# Side chains at the interface of a minibinder and an LprI-like domain

The site on this target, a lysozyme inhibitor LprI-like N-terminal domain-containing protein from Ralstonia solanacearum, mixes leucines, methionines and aromatic rings with several acidic residues. The chemical problem is to cover the nonpolar surface while accommodating the charges beside it. The starting design, an 83-residue minibinder, approaches with its first and third helices.

Target sequence: MKICASYHWEKEDIRLNRLYARSMEKAKEMGFETLLVQAQRAWLTYRDAVCLYEGQIGTGGGAYEGLYMLSCMETLTKERADHLAADLRE

Starting binder sequence: NSDEEDSEEEIMEAFIKAYAAMSNMIIKRLKEGGFDEKDLEKDVDDVLKEIFKDLSKETQEMLLRLFKKMFEVLLSVYKALSQ

The predicted pose of the binder on its target:
């Protein structure tokens, strides 16, 4: 597992924020922005909790806990971005 | 010549040390209670800067940016786990 994962999470986070902003514009036009806000808050809570959990279970609480957490953060952030992109038909 | 590039091993060692220090500081302050989150954030930032001091400027900036995000995640999750 490489430290470059920190860079990849940041790239996916930037991409997610762009897609979320576009998704929010669409949701506001349709009158459903509150549903999107609630979905995103729930997803953030899930991502953060599960990725800390996977860091611990993947290492037994060992020295590489943070690296496993980062790998999870990248994976889940990419998946959420892909989901929003699909909703926008991208 | 100018050898400012860090090896992957040096970055890995610094990351592991920094994560452990930050995690332990958060857990300790939550157990003790009665702390200002901004004071904790600054104290963590100061420790991380010391751990990263011998790395290139570019690597320090990248790691500090990353760890500010990780601090928010860990603090949020551990707060939810504590009463």
């Amino acid at each position: 597992m490489k430290i470059c994962a920190s860079y990849h999470w940041e790239k996916e986070d930037i991409r997610l924020n762009r897609l979320y902003a576009r998704s929010m514009e669409k949701a506001k036009e349709m009158g459903f922005e509150t549903l999107l806000v609630q979905a995103q808050r729930a997803w953030l809570t899930y991502r953060d909790a599960v990725c800390l959990y996977e860091g611990q279970i993947g290492t037994g609480g060992g020295a590489y806990e943070g690296l496993y957490m980062l790998s999870c953060m990248e994976t889940l952030t990419k998946e959420r971005a892909d989901h929003l992109a699909a909703d926008l038909r991208e | 010549n100018s050898d400012e590039e860090d090896s992957e091993e040096e970055i890995m060692e610094a990351f592991i040390k920094a994560y452990a220090a930050m995690s332990n500081m958060i857990i300790k302050r939550l157990k003790e209670g009665g702390f200002d989150e901004k004071d904790l954030e600054k104290d963590v930032d100061d420790v991380l800067k010391e751990i990263f001091k011998d790395l290139s400027k570019e690597t320090q900036e990248m790691l500090l940016r990353l760890f500010k995000k990780m601090f928010e995640v860990l603090l949020s999750v551990y707060k939810a786990l504590s009463q």

Every structure and binding effect described here is computed, not measured. Each candidate is made from the template, the best design so far, and compared with it. Substitutions always refer to the binder.

## 1. F15V/I16F/K69H

By the model's reckoning, F15V/I16F/K69H binds far more weakly than the template. In the starting design, Phe15 of helix 1 lies against target Ile3, Gly66, Leu67 and Leu70, and Ile16 covers target Ala63 and Tyr64. Lys69 of helix 3 rests on target Trp9 and pairs with Asp13. The variant has no reliable modelled placement, so its contacts cannot explain the loss.

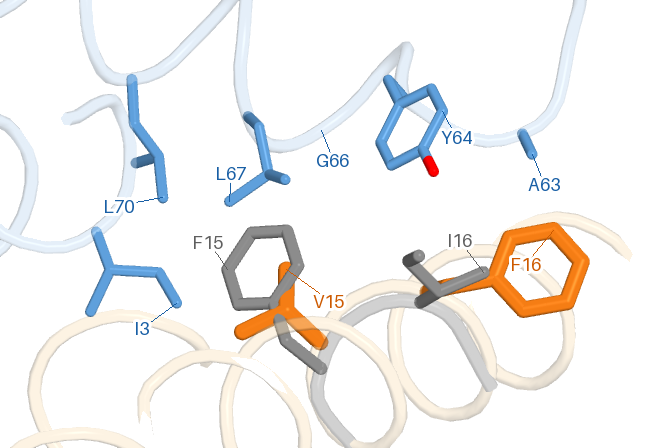
F15V and I16F near target Ile3, Tyr64 and Leu67, with old side chains gray, new ones orange and target residues blue. Each close-up shows one of several predicted models, with close polar atoms joined by dashes; the description keeps to bonds found in a majority of the models.

## 2. M12E/V73A

In silico, M12E/V73A should raise affinity. Glu12 keeps methionine's contact with target Leu67, while the smaller Ala73 stays against target Asp48 but leaves Met69. Binder Ile16 now reaches target Leu67 and binder Met62 reaches target Ser6, although the salt bridge to target Asp13 lapses. A small residue at 73 may let the helices settle closer. Both substitutions enter the template.

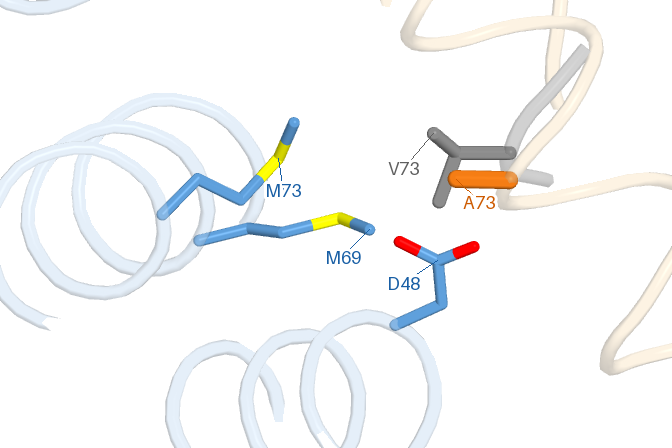
V73A beside target Asp48, Met69 and Met73.

## 3. R65K/L74K

The R65K/L74K variant is predicted to lose affinity. Arg65 pairs with target Glu10, whereas Lys65 turns to Trp9 and Asp13. Lys74 forms a salt bridge with target Glu65 but gives up leucine's contact with Met69, and binder Tyr78 leaves target Leu52. The new ion pairs apparently do not repay what is lost.

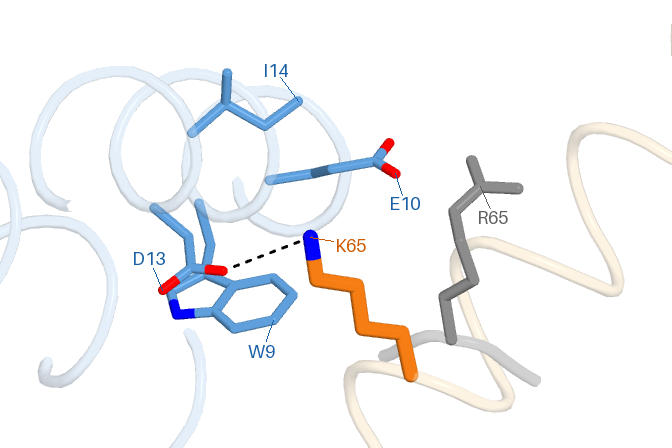
R65K among target Trp9, Glu10 and Asp13.

## 4. F15L/L66F

With F15L/L66F in place, modelled binding is far weaker. Of the target residues under the Phe15 ring, leucine retains only Leu67. Phe66 keeps target Trp9 and Leu70 but trades Ser6 for Met73. The two positions exchange side chains without any change in composition, suggesting that shape matters beyond hydrophobicity.

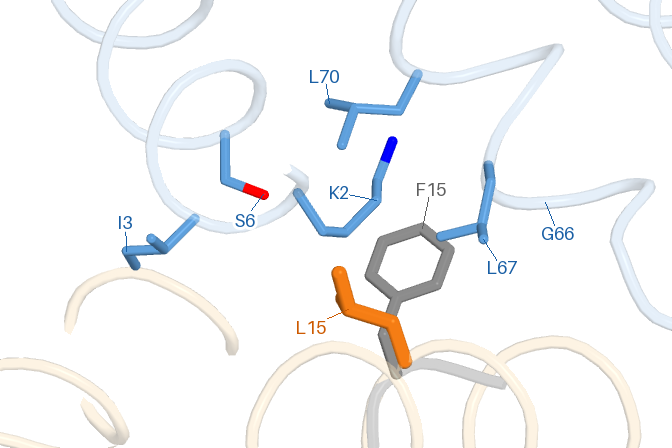
F15L near target Ile3, Gly66, Leu67 and Leu70.

## 5. E12D/A73V

E12D/A73V probably makes a worse binder, according to the prediction. The shorter Asp12 loses target Leu67 and only grazes Met1 and Ile3. Val73 regains target Met69, but binder Met62 and Met70 lose target Ser6 and Met69, respectively. This fits a preference for reach at 12 or compactness at 73, without separating them.

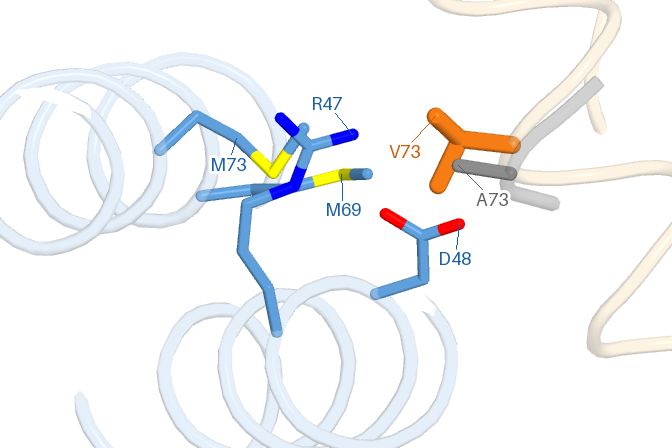
A73V beside target Asp48, Met69 and Met73.

## 6. M62F/M70L

The model reckons M62F/M70L a stronger binder than the template. Phe62 keeps target Ser6 and Tyr7 and extends to Glu10. Binder Leu70 adds target Trp9 and Leu70 to methionine's contact with Met69, and the salt bridge from binder Lys69 to target Asp13 returns. The flat ring and branched chain plausibly fill this surface better than flexible methionines. Both are carried forward.

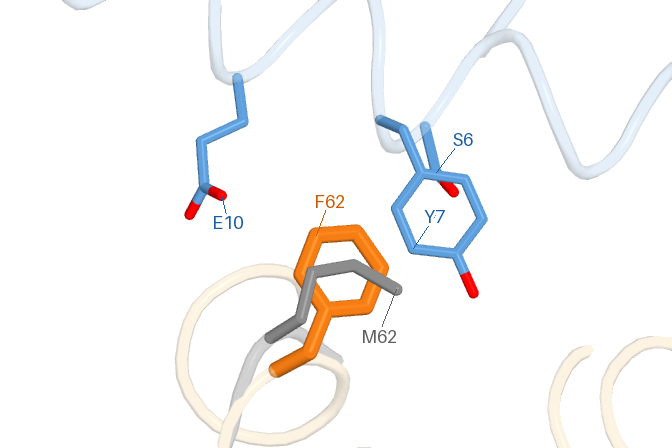
M62F against target Ser6, Tyr7 and Glu10.

## 7. I11Y/L70F/V77L

In silico, I11Y/L70F/V77L should lower affinity sharply. Tyr11 keeps target Ile3 and adds a hydrogen bond to Ser6, Phe70 trades target Trp9 for Met73, and Leu77 has the same partners as valine. Meanwhile, binder Phe15, Ile16 and Leu66 each lose a partner. The added bulk may push these neighbours out of position.

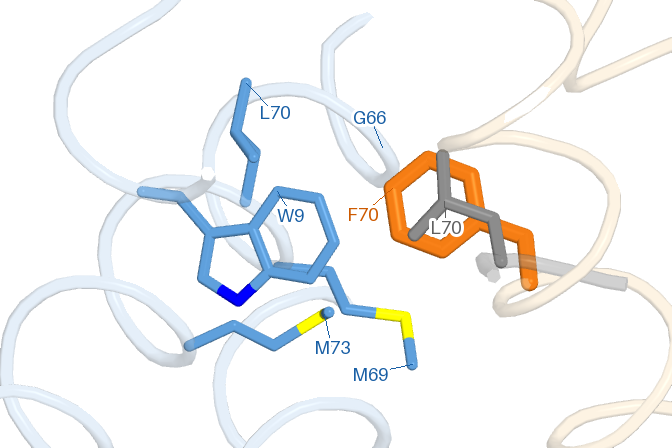
L70F among target Trp9, Met69, Leu70 and Met73.

## 8. F15I/L74H/Y78E

The F15I/L74H/Y78E variant loses much of its predicted affinity and docks differently. Ile15 leaves phenylalanine's patch for target Leu52 and Gln56. His74 hydrogen-bonds to target Asp48 and Glu78 pairs with target Arg41, replacing contacts with Met69 and Leu52. Removing so much nonpolar surface probably undermines the original arrangement.

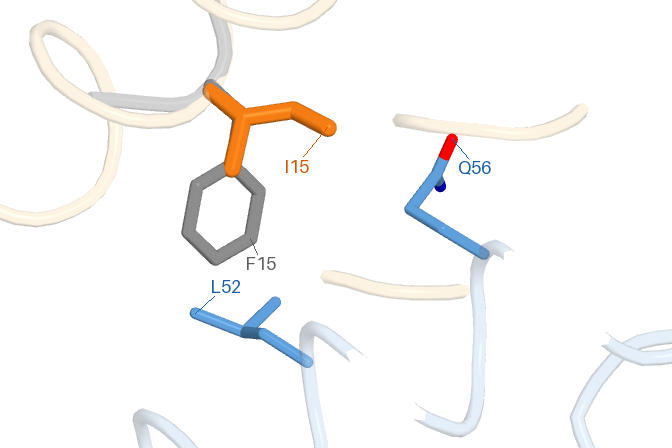
F15I near target Leu52 and Gln56, with the old binder laid onto the new pose.

## 9. F62M/L66A/Y78L

With F62M/L66A/Y78L in place, computed binding is much weaker. Met62 holds only target Tyr7, and Ala66 merely brushes target Ser6 and Trp9, losing Leu70. Leu78 preserves tyrosine's contact with target Leu52. Shrinking residues 62 and 66, a helical turn apart, likely leaves a gap.

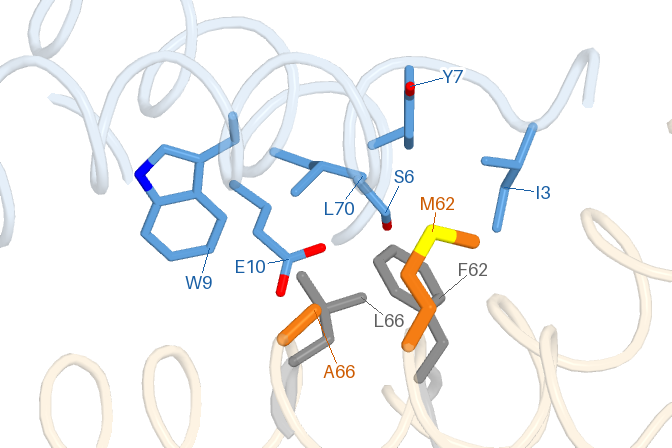
F62M and L66A facing target Ser6, Tyr7, Trp9 and Leu70.

## 10. F62I/R65D

The prediction marks F62I/R65D as a far worse binder. Ile62 abandons target Ser6, Tyr7 and Glu10 for Ile3. Asp65 puts a negative charge beside target Glu10, where arginine made a salt bridge. Binder Lys69 now pairs with that glutamate, but apparently cannot offset the repulsion and the missing ring.

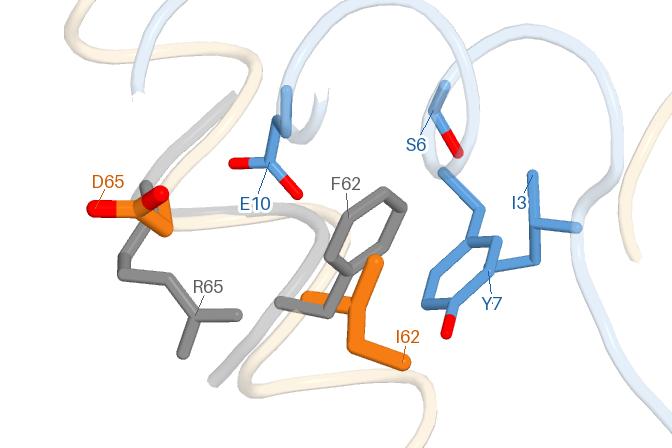
F62I and R65D near target Ile3, Tyr7 and Glu10.

## 11. E8Q/L66N

By the model's reckoning, E8Q/L66N is a weaker binder. Gln8 touches target Met1 as glutamate does. Asn66 hydrogen-bonds to target Ser6 but loses leucine's contacts with Trp9 and Leu70. That exchange is the likelier cause, since a polar amide is poor cover for a hydrophobic patch.

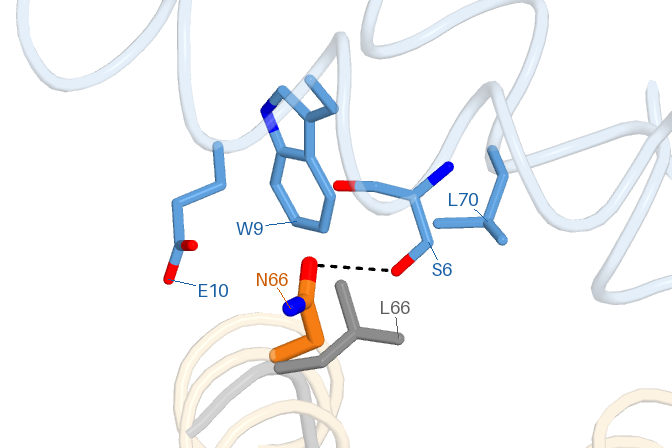
L66N among target Ser6, Trp9 and Leu70.

## 12. L66Y/K69Y

In silico, L66Y/K69Y should greatly reduce affinity. Tyr66 keeps target Trp9 and Leu70 but loses Ser6. Tyr69 gains target Met73 and a hydrogen bond to Arg47, at the expense of the Asp13 salt bridge. Binder Leu70 also leaves target Trp9, which suggests crowding by the new rings.

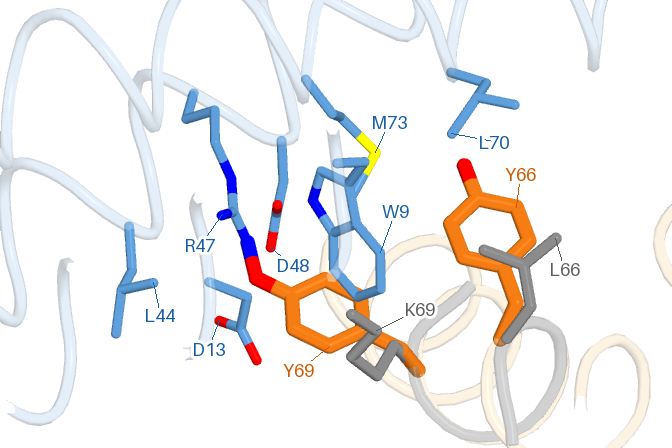
L66Y and K69Y around target Trp9, Asp13, Arg47 and Leu70.

## 13. E8L/V47T/L48A

The E8L/V47T/L48A variant is expected to gain affinity. Glu8 touches only target Met1, while Leu8 also covers Ile3 and Cys4, a nonpolar cluster suited to leucine. Binder Glu12 gains a hydrogen bond to the backbone of target Ile3. Positions 47 and 48, in helix 2, make no lasting target contact, though indirect effects remain possible. All three substitutions join the template.

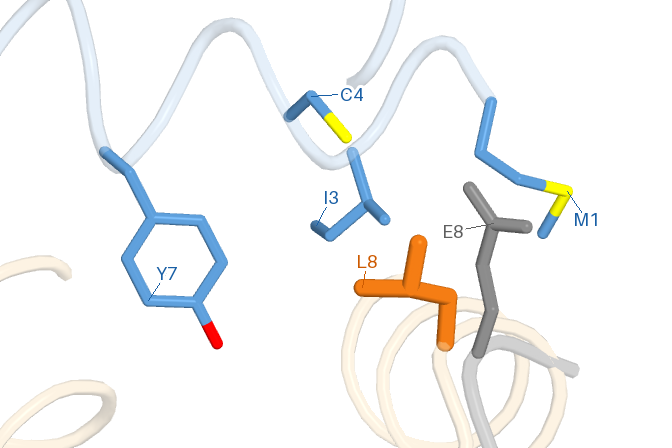
E8L beside target Met1, Ile3 and Cys4.

## 14. A20N/L66I

With A20N/L66I in place, predicted binding is about the same. Unlike alanine, Asn20 reaches target Ala63, hydrogen-bonding to its backbone, while binder Ile16 loses that residue. Ile66 keeps target Ser6 and Trp9 but not Leu70. Gains and losses seem to balance, and the template stays.

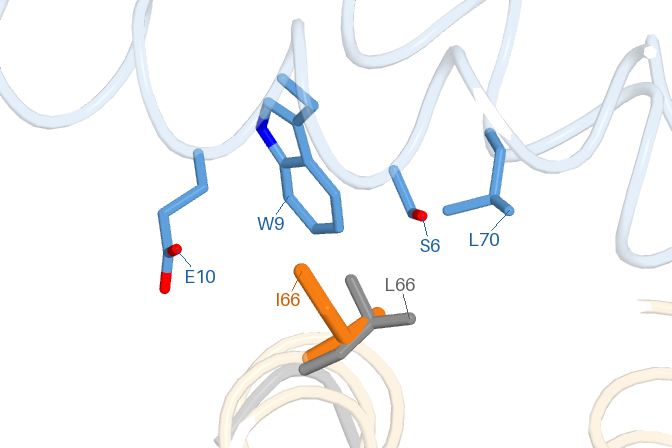
L66I near target Ser6, Trp9 and Leu70.

## 15. E32K/T59S/L66I

E32K/T59S/L66I is probably a neutral change, by prediction. Positions 32 and 59 have no steady hold on the target before or after. Ile66 again keeps target Ser6 and Trp9 without Leu70, so an aliphatic side chain of leucine's size appears sufficient. The template is unchanged.

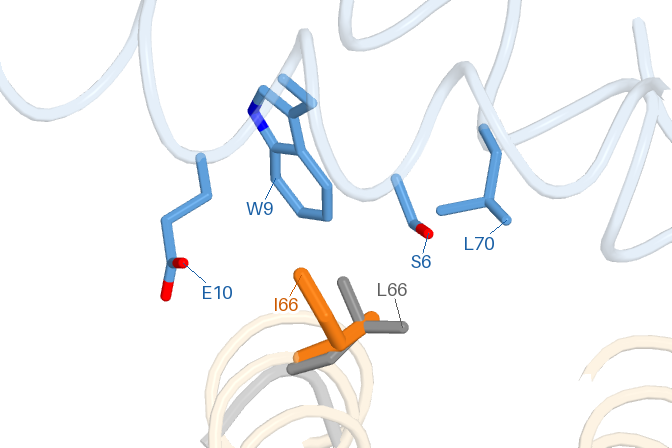
L66I facing target Ser6, Trp9 and Leu70.

## 16. F62S/L70Y/L74I

The model reckons F62S/L70Y/L74I a far weaker binder. Ser62 scarcely reaches target Tyr7 and Glu10, which phenylalanine covers. Tyr70 keeps leucine's partners and adds hydrogen bonds to the backbone of target Gly66 and Leu70, but binder Phe15 loses target Leu70. Ile74 still meets target Met69. The ring lost at 62 and the ring added at 70 are both plausible causes.

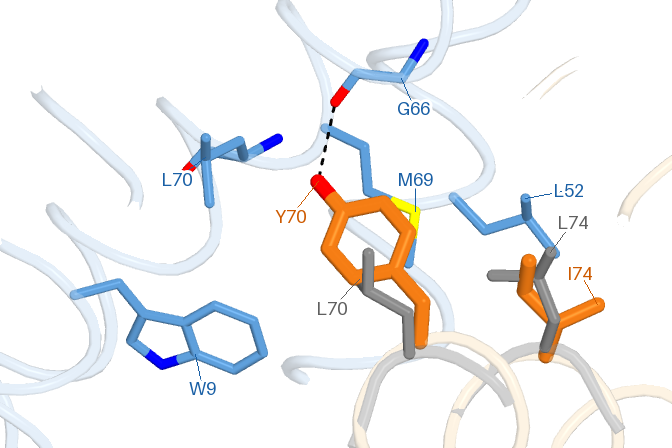
L70Y and L74I near target Trp9, Gly66, Met69 and Leu70.

## 17. I11L/A73I

In silico, I11L/A73I should lower affinity. Leu11 sits more fully against target Ile3 and Tyr7, and Ile73 adds target Trp9 and Met69. However, binder Leu66 and Leu70 both lose target Leu70, and binder Val77 loses target Ala49. As with valine, bulk at 73 may prop helix 3 away from the surface.

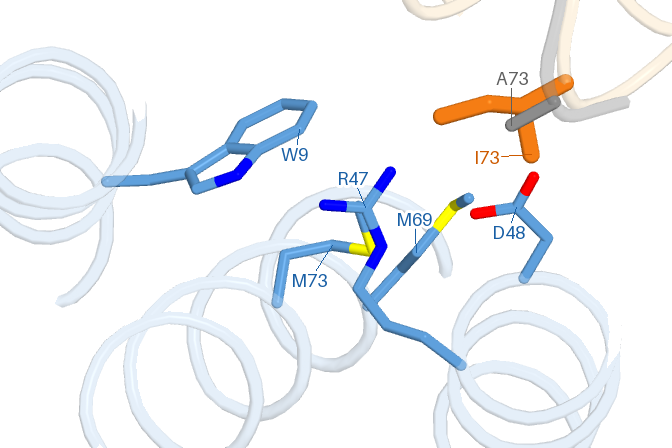
A73I among target Trp9, Asp48 and Met69.

## 18. L8N/L74K

The L8N/L74K variant loses affinity in the model. Asn8 only skims target Met1, Ile3 and Cys4, which leucine covers. Lys74 again gives up target Met69 while pairing with Glu65 and touching Leu52. Both substitutions put polar groups in place of leucine, and either could account for the decline.

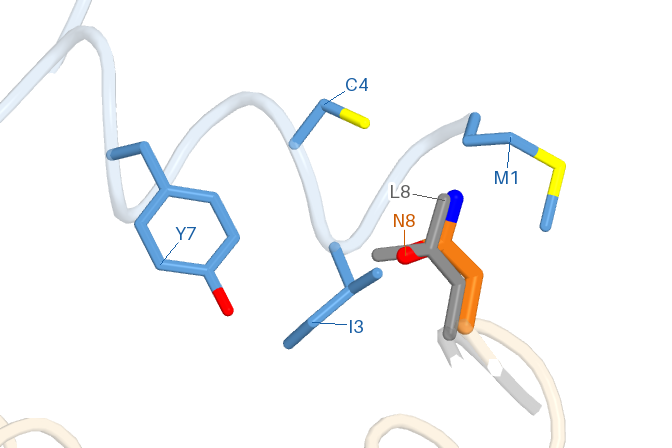
L8N beside target Met1, Ile3 and Cys4.

## What this target wants from a binder

The best design is candidate 13, carrying E8L/M12E/V47T/L48A/M62F/M70L/V73A. Its modelled interface is confident, and it is predicted to bind far better than the starting design.

Final binder sequence: NSDEEDSLEEIEEAFIKAYAAMSNMIIKRLKEGGFDEKDLEKDVDDTAKEIFKDLSKETQEFLLRLFKKLFEALLSVYKALSQ

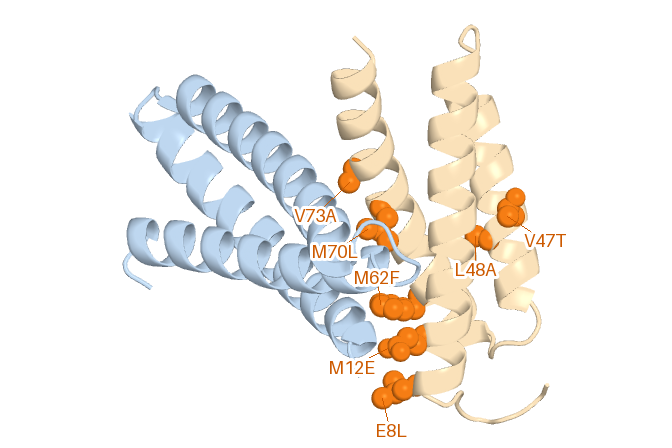
The final complex, with the target pale blue, the binder pale orange and side chains that differ from the start as orange spheres.

Because substitutions come in groups, preferences at single positions are inferences. On helix 1, the predictions favor Leu8 over the target's N-terminal cluster, Glu12 reaching the nearby backbone, and Phe15 across target Ile3, Gly66, Leu67 and Leu70. Binder Ile16 and Tyr19 extend this cover toward target Tyr64 and Met69.

On helix 3, they favor an aromatic ring at 62, leucine or isoleucine at 66, leucine at 70 and 74, and a small alanine at 73. Binder Val77 and Tyr78 flank target Leu52, while the basic Arg65 and Lys69 answer target Glu10 and Asp13.

The predictions argue against shrinking Phe15 or Phe62, placing rings at 66 or 70, enlarging residue 73, and setting an acid opposite target Glu10. They also disfavor giving up well-fitted nonpolar contacts to gain a hydrogen bond or salt bridge.